Side-chain replacements in a nanobody directed at a Nudix hydrolase domain-containing protein

The target is a Nudix hydrolase domain-containing protein from the Parcubacteria group.

Target sequence: MSLRHAAAIIIRDQKVLLIKRSDQEDSEPNKWCAPNETLKEGERPADGVVRGVKEELAMRFTIEKQLLDHAYQEHTTFVFVGTADGDIVPALDEVSEYGWFSYGDAKQLVFAYDYDKVIENLHTLGLIEN

Starting nanobody binder, numbered sequentially along the chain: QVQLQESGGGLVQAGGSLRLSCAASGSTFRIDSAGWYRQAPGKEREQVAGISSGGTTVYADSVKGRFTISRDNDTVYLQMNSLKPEDTAVYYCAALGSTDGSDRIRVAYWGQGTQVTVSS

All structures and effects on binding are computed estimates and have not been tested by experiment.

Trial 1 makes the replacement G54Y in CDR2 of the starting design, the initial baseline, where the Gly54 backbone hydrogen-bonds to target Asp87. G54Y likely leaves complex formation unaffected and is not retained. The hydrogen bond is lost, while binder Tyr54 and Thr56 now rest against Asp87, which may compensate.

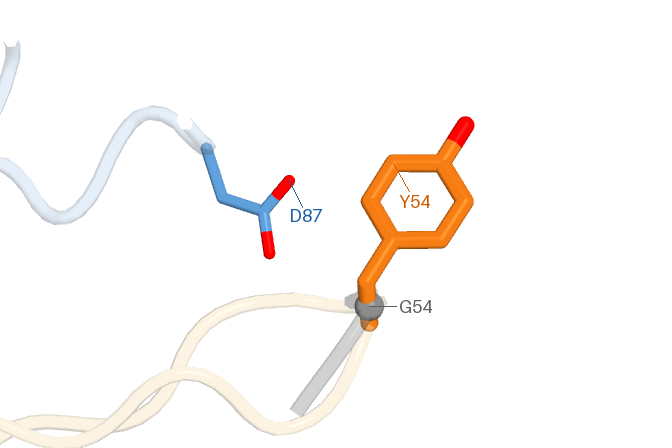
G54Y beside target Asp87, with the old side chain in gray, the new one in orange and the target in blue. Dashes in these pictures mark polar contacts in a single prediction; a bond that most other predictions lack is treated as absent in the text.

Trial 2 introduces V107T in CDR3, where Val107 lies against target Glu97. The resulting complex is predicted to be no different in strength from that of the baseline, so valine stays. Threonine keeps the same contact, probably because the two branched side chains are nearly alike in shape.

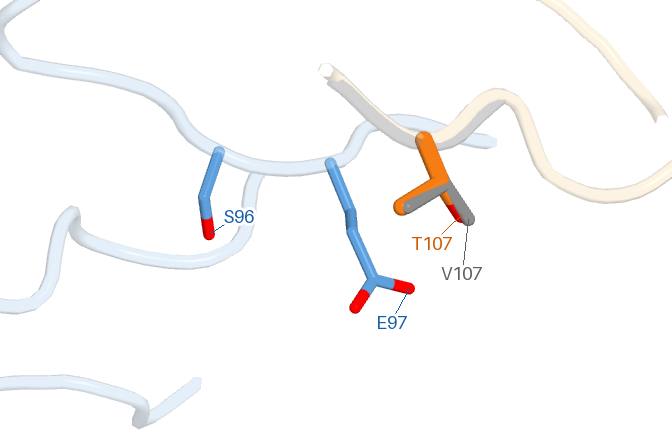
V107T with target Ser96 and Glu97.

Trial 3 tests S52V in CDR2, where Ser52 sits against target Asp87 and hydrogen-bonds to it. The variant is predicted to bind less avidly than the baseline and is discarded. No reliable binding geometry emerges, but valine lacks the hydroxyl and may press a nonpolar group against the carboxylate.

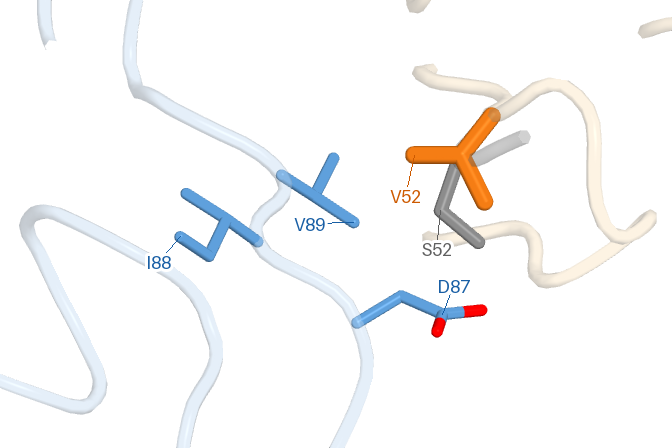
S52V with target Asp87, Ile88 and Val89.

Trial 4, S52K, exchanges the same partner of target Asp87 for lysine. With this replacement, the complex is expected to form far less readily than with the baseline. Its contacts cannot be assigned with confidence. Although the charge complements aspartate, lysine may be too long for a site that accommodates serine.

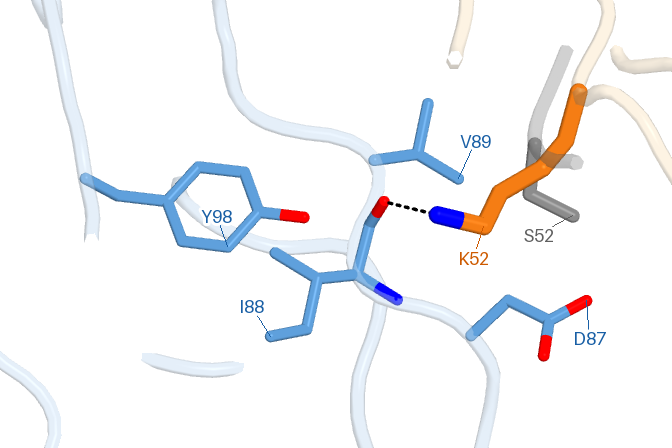
S52K with target Asp87, Ile88, Val89 and Tyr98.

Trial 5, S52E, puts an acid in place of the serine bonded to target Asp87. This variant is dropped, as it is predicted to bind far worse than the baseline. Its placement is uncertain. Repulsion from Asp87 is plausible, but losses with nonpolar, basic and acidic residues alike suggest a need for the small size or hydroxyl of serine.

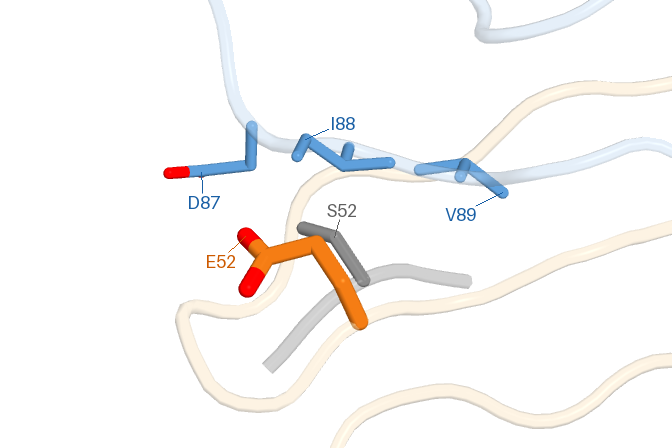
S52E with target Asp87, Ile88 and Val89.

Trial 6 makes A108W in CDR3, where Ala108 contacts target Ser96 and shares a backbone hydrogen bond with it. A108W likely disfavors complex formation strongly relative to the baseline. The model offers no dependable arrangement, though an indole ring could prevent the close approach that backbone pairing requires.

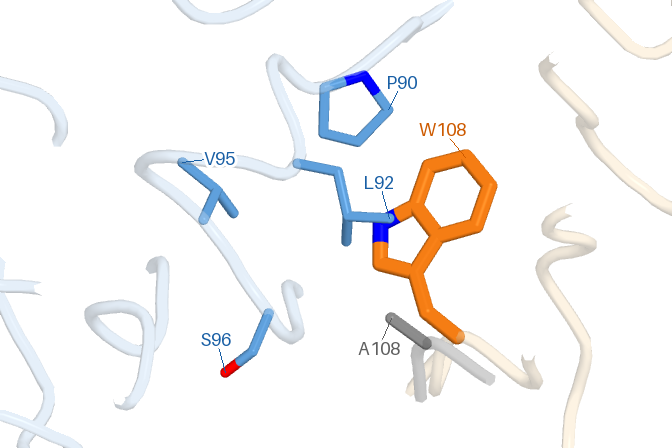
A108W with target Pro90, Leu92, Val95 and Ser96.

Trial 7, V107W, enlarges the binder residue lying against target Glu97. The complex bearing V107W is expected to be looser than that of the baseline. The new contacts are unresolved, but the tolerance of threonine here points to bulk as a possible cause.

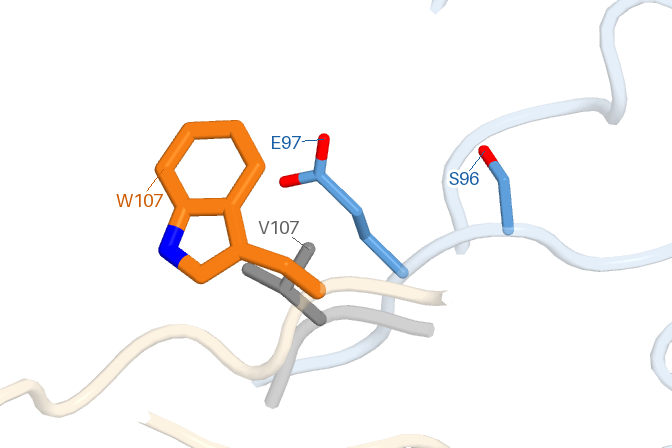
V107W with target Ser96 and Glu97.

Trial 8 introduces S33D in CDR1, where Ser33 only grazes target Ile88 and Pro90. The variant is predicted to bind far less avidly than the baseline, and it cannot be positioned reliably. A carboxylate beside these nonpolar residues might shed its water without finding a partner, so even a lightly contacting position can be restrictive.

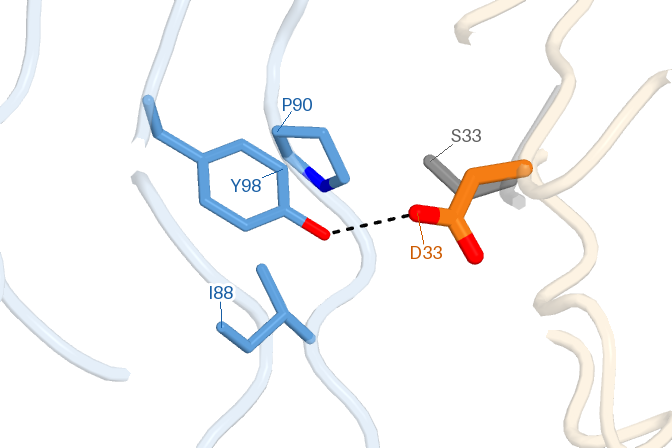
S33D with target Ile88, Pro90 and Tyr98.

Trial 9 tests R104H in CDR3. Arg104 pairs its backbone with that of target Trp100 and lies against target Asp105, forming a salt bridge. With histidine, the complex is expected to form about as readily, and the baseline stands. His104 loses these interactions and merely brushes target Tyr98, Gly99 and Trp100. The contacts do not explain why this costs so little.

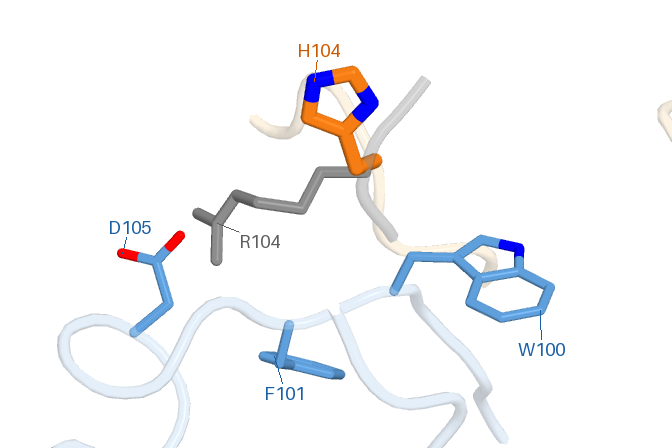
R104H with target Trp100, Phe101 and Asp105.

Trial 10, A108E, replaces the alanine paired with target Ser96. The variant is rejected, with predicted binding far weaker than that of the baseline. No trustworthy geometry is obtained. Because glutamate and tryptophan both fare poorly, limited room is the simplest inference, although charge may contribute.

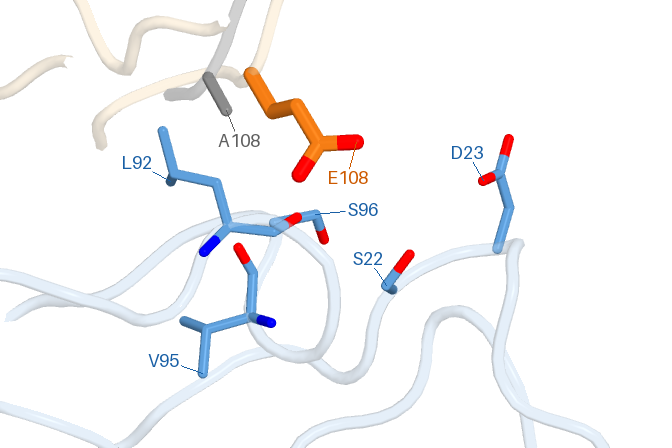
A108E with target Ser22, Asp23, Leu92, Val95 and Ser96.

Trial 11 makes G55N in CDR2, where Gly55 has only marginal contact with target Asp87. G55N likely has little effect on complex formation, and the baseline is unchanged. Asn55 is equally peripheral, so its amide presumably adds nothing to the interface.

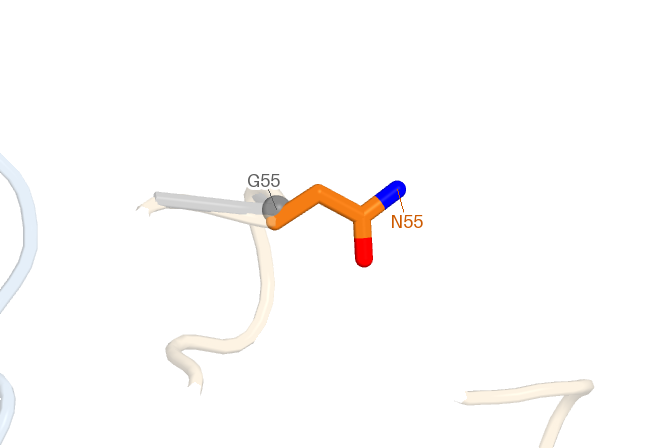
G55N, with no target residue near enough to be drawn.

Trial 12 introduces R106Y in CDR3, where Arg106 rests on target Tyr98 and the two backbones are hydrogen-bonded. The complex is predicted to be about as tight as that of the baseline, so arginine stays. Tyr106 preserves both interactions, suggesting that the positive charge is dispensable.

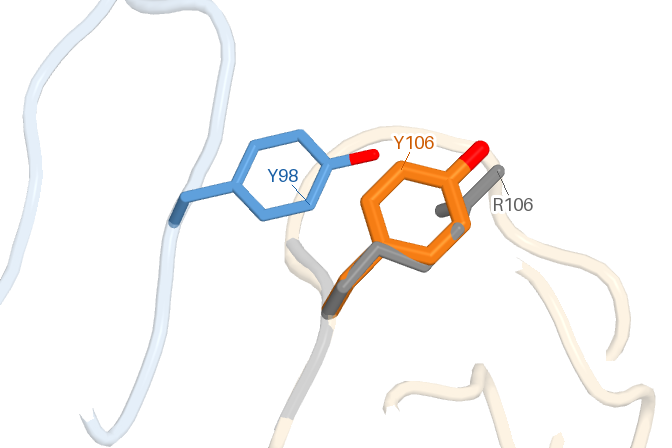
R106Y with target Tyr98.

Trial 13, V107Y, substitutes tyrosine for the valine touching target Glu97. The variant is expected to bind less avidly than the baseline. Its binding mode is uncertain, but the result parallels that for tryptophan and suggests that this position suits compact side chains better than aromatic rings.

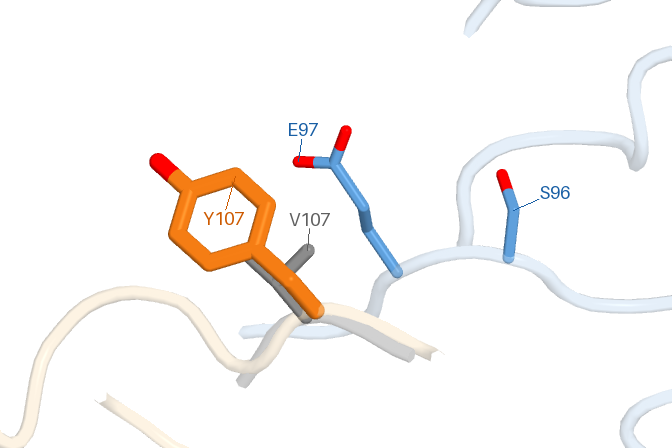
V107Y with target Ser96 and Glu97.

Trial 14 tests L96W in CDR3, where Leu96 contacts target Pro90, Leu92 and Tyr98. With this replacement, the complex is expected to form far more readily, and the variant becomes the baseline. Trp96 keeps the Pro90 and Tyr98 contacts, gives up Leu92 and hydrogen-bonds to the backbone of target Val95.

Nearby, binder Asp32 now packs against target Tyr98, and binder Ser33 hydrogen-bonds to that tyrosine. Binder Tyr37 leaves target Leu92 and Asp93, moving its hydrogen bond from the Leu92 backbone to that of Pro90. The indole probably helps by combining a broad nonpolar face with an NH donor, and the surrounding adjustments may add to the gain.

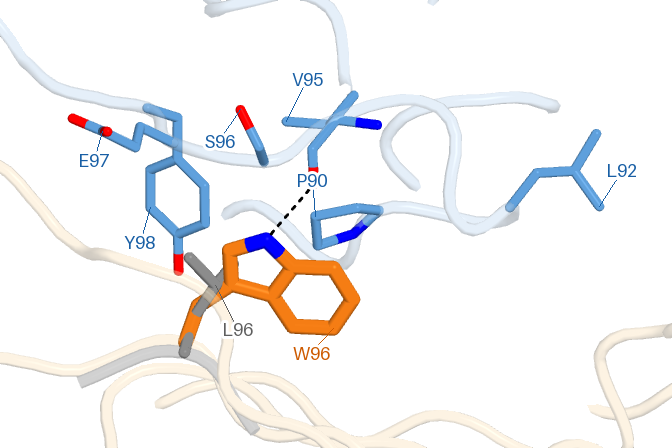
L96W with target Pro90, Leu92, Val95, Ser96, Glu97 and Tyr98.

Trial 15 adds R106W to the L96W baseline, replacing the arginine that lies against target Tyr98 and pairs with its backbone. This variant is kept as the new baseline, since it is predicted to bind better. Trp106 makes the same kinds of contact, so these alone do not explain the gain. Tyrosine was neutral in the earlier background, and the larger indole may cover Tyr98 more fully.

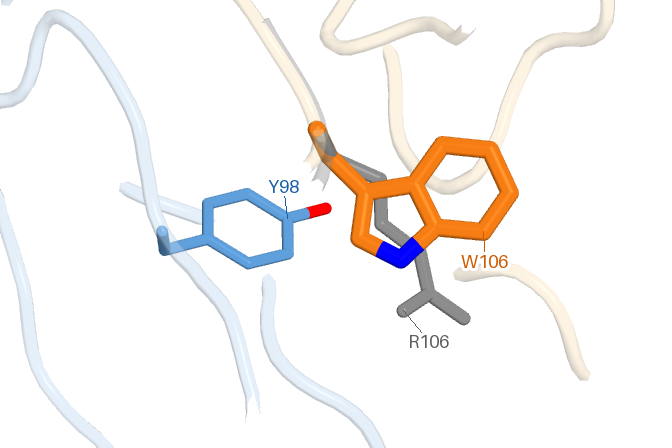
R106W with target Tyr98.

Trial 16 adds G101R to the baseline carrying L96W and R106W. Binder Gly101, in CDR3, has no persistent contact with the target. G101R likely disfavors complex formation and is not retained. Arg101 finds no stable partner either, leaving the loss unexplained by contacts, although the loop may depend on the backbone freedom of glycine.

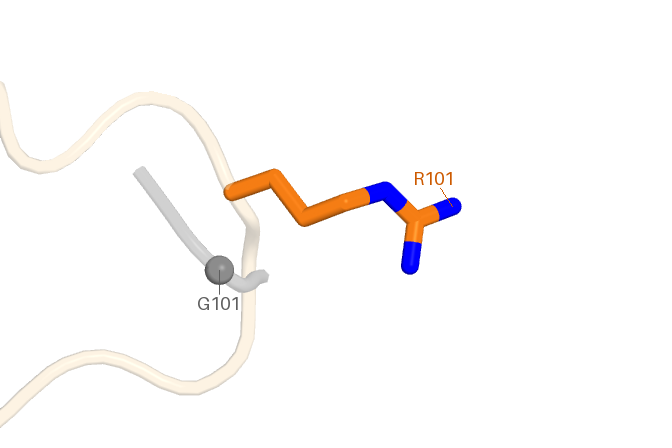
G101R, with no target residue near enough to be drawn.

Trial 17 makes G54R at a glycine that, in the current baseline, only skims target Asp87. The complex bearing G54R is predicted to be looser, and the replacement is discarded. Arg54 nevertheless lies against Asp87 and forms a salt bridge with it. Desolvating and ordering this long, charged side chain may cost more than the pairing returns, a penalty that tyrosine could have largely avoided.

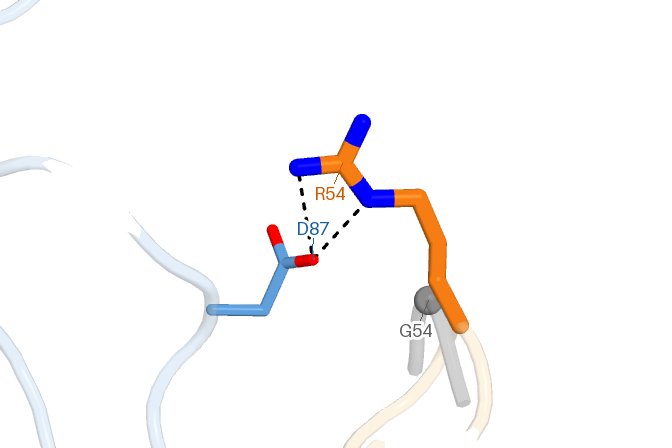
G54R with target Asp87.

The best design overall carries L96W and R106W. It is predicted to bind far better than the starting nanobody, and its interface is modeled with moderate confidence.

Final sequence: QVQLQESGGGLVQAGGSLRLSCAASGSTFRIDSAGWYRQAPGKEREQVAGISSGGTTVYADSVKGRFTISRDNDTVYLQMNSLKPEDTAVYYCAAWGSTDGSDRIWVAYWGQGTQVTVSS

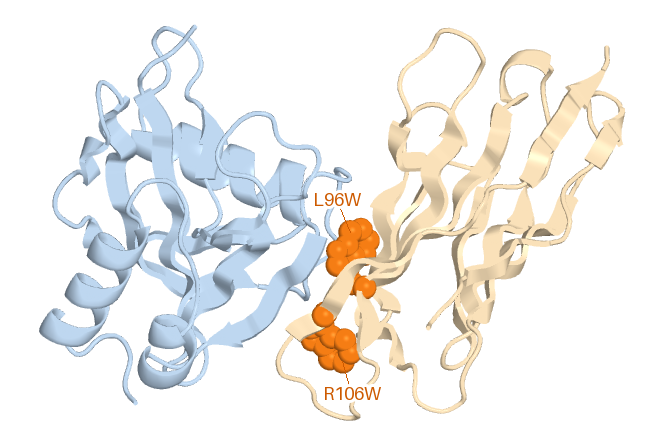
The final complex, with the target in pale blue, the binder in pale orange and the side chains introduced by L96W and R106W as orange spheres.

The predictions favor a binder whose CDR3 runs along the target strand from Ser96 to Phe101, with backbone hydrogen bonds from binder positions 106 and 108 to target Tyr98 and Ser96. Tryptophan is preferred at binder position 96, where it contacts target Pro90 and Tyr98 and bonds to the Val95 backbone, and at binder position 106, against the same tyrosine. Binder Asp32 and Ser33 supply hydrogen bonds to target Tyr98, while framework Tyr37, Arg45, Gln47 and Trp110 engage the target loop from Pro90 to Asp93.

Elsewhere in the binder, the predictions favor small residues: serine at 52 beside target Asp87, valine or threonine at 107, alanine at 108 and glycine at 101. They disfavor larger side chains at 52 and 108, aromatic rings at 107, aspartate at 33, and arginine at 101 or at 54, even though the latter makes a modeled salt bridge.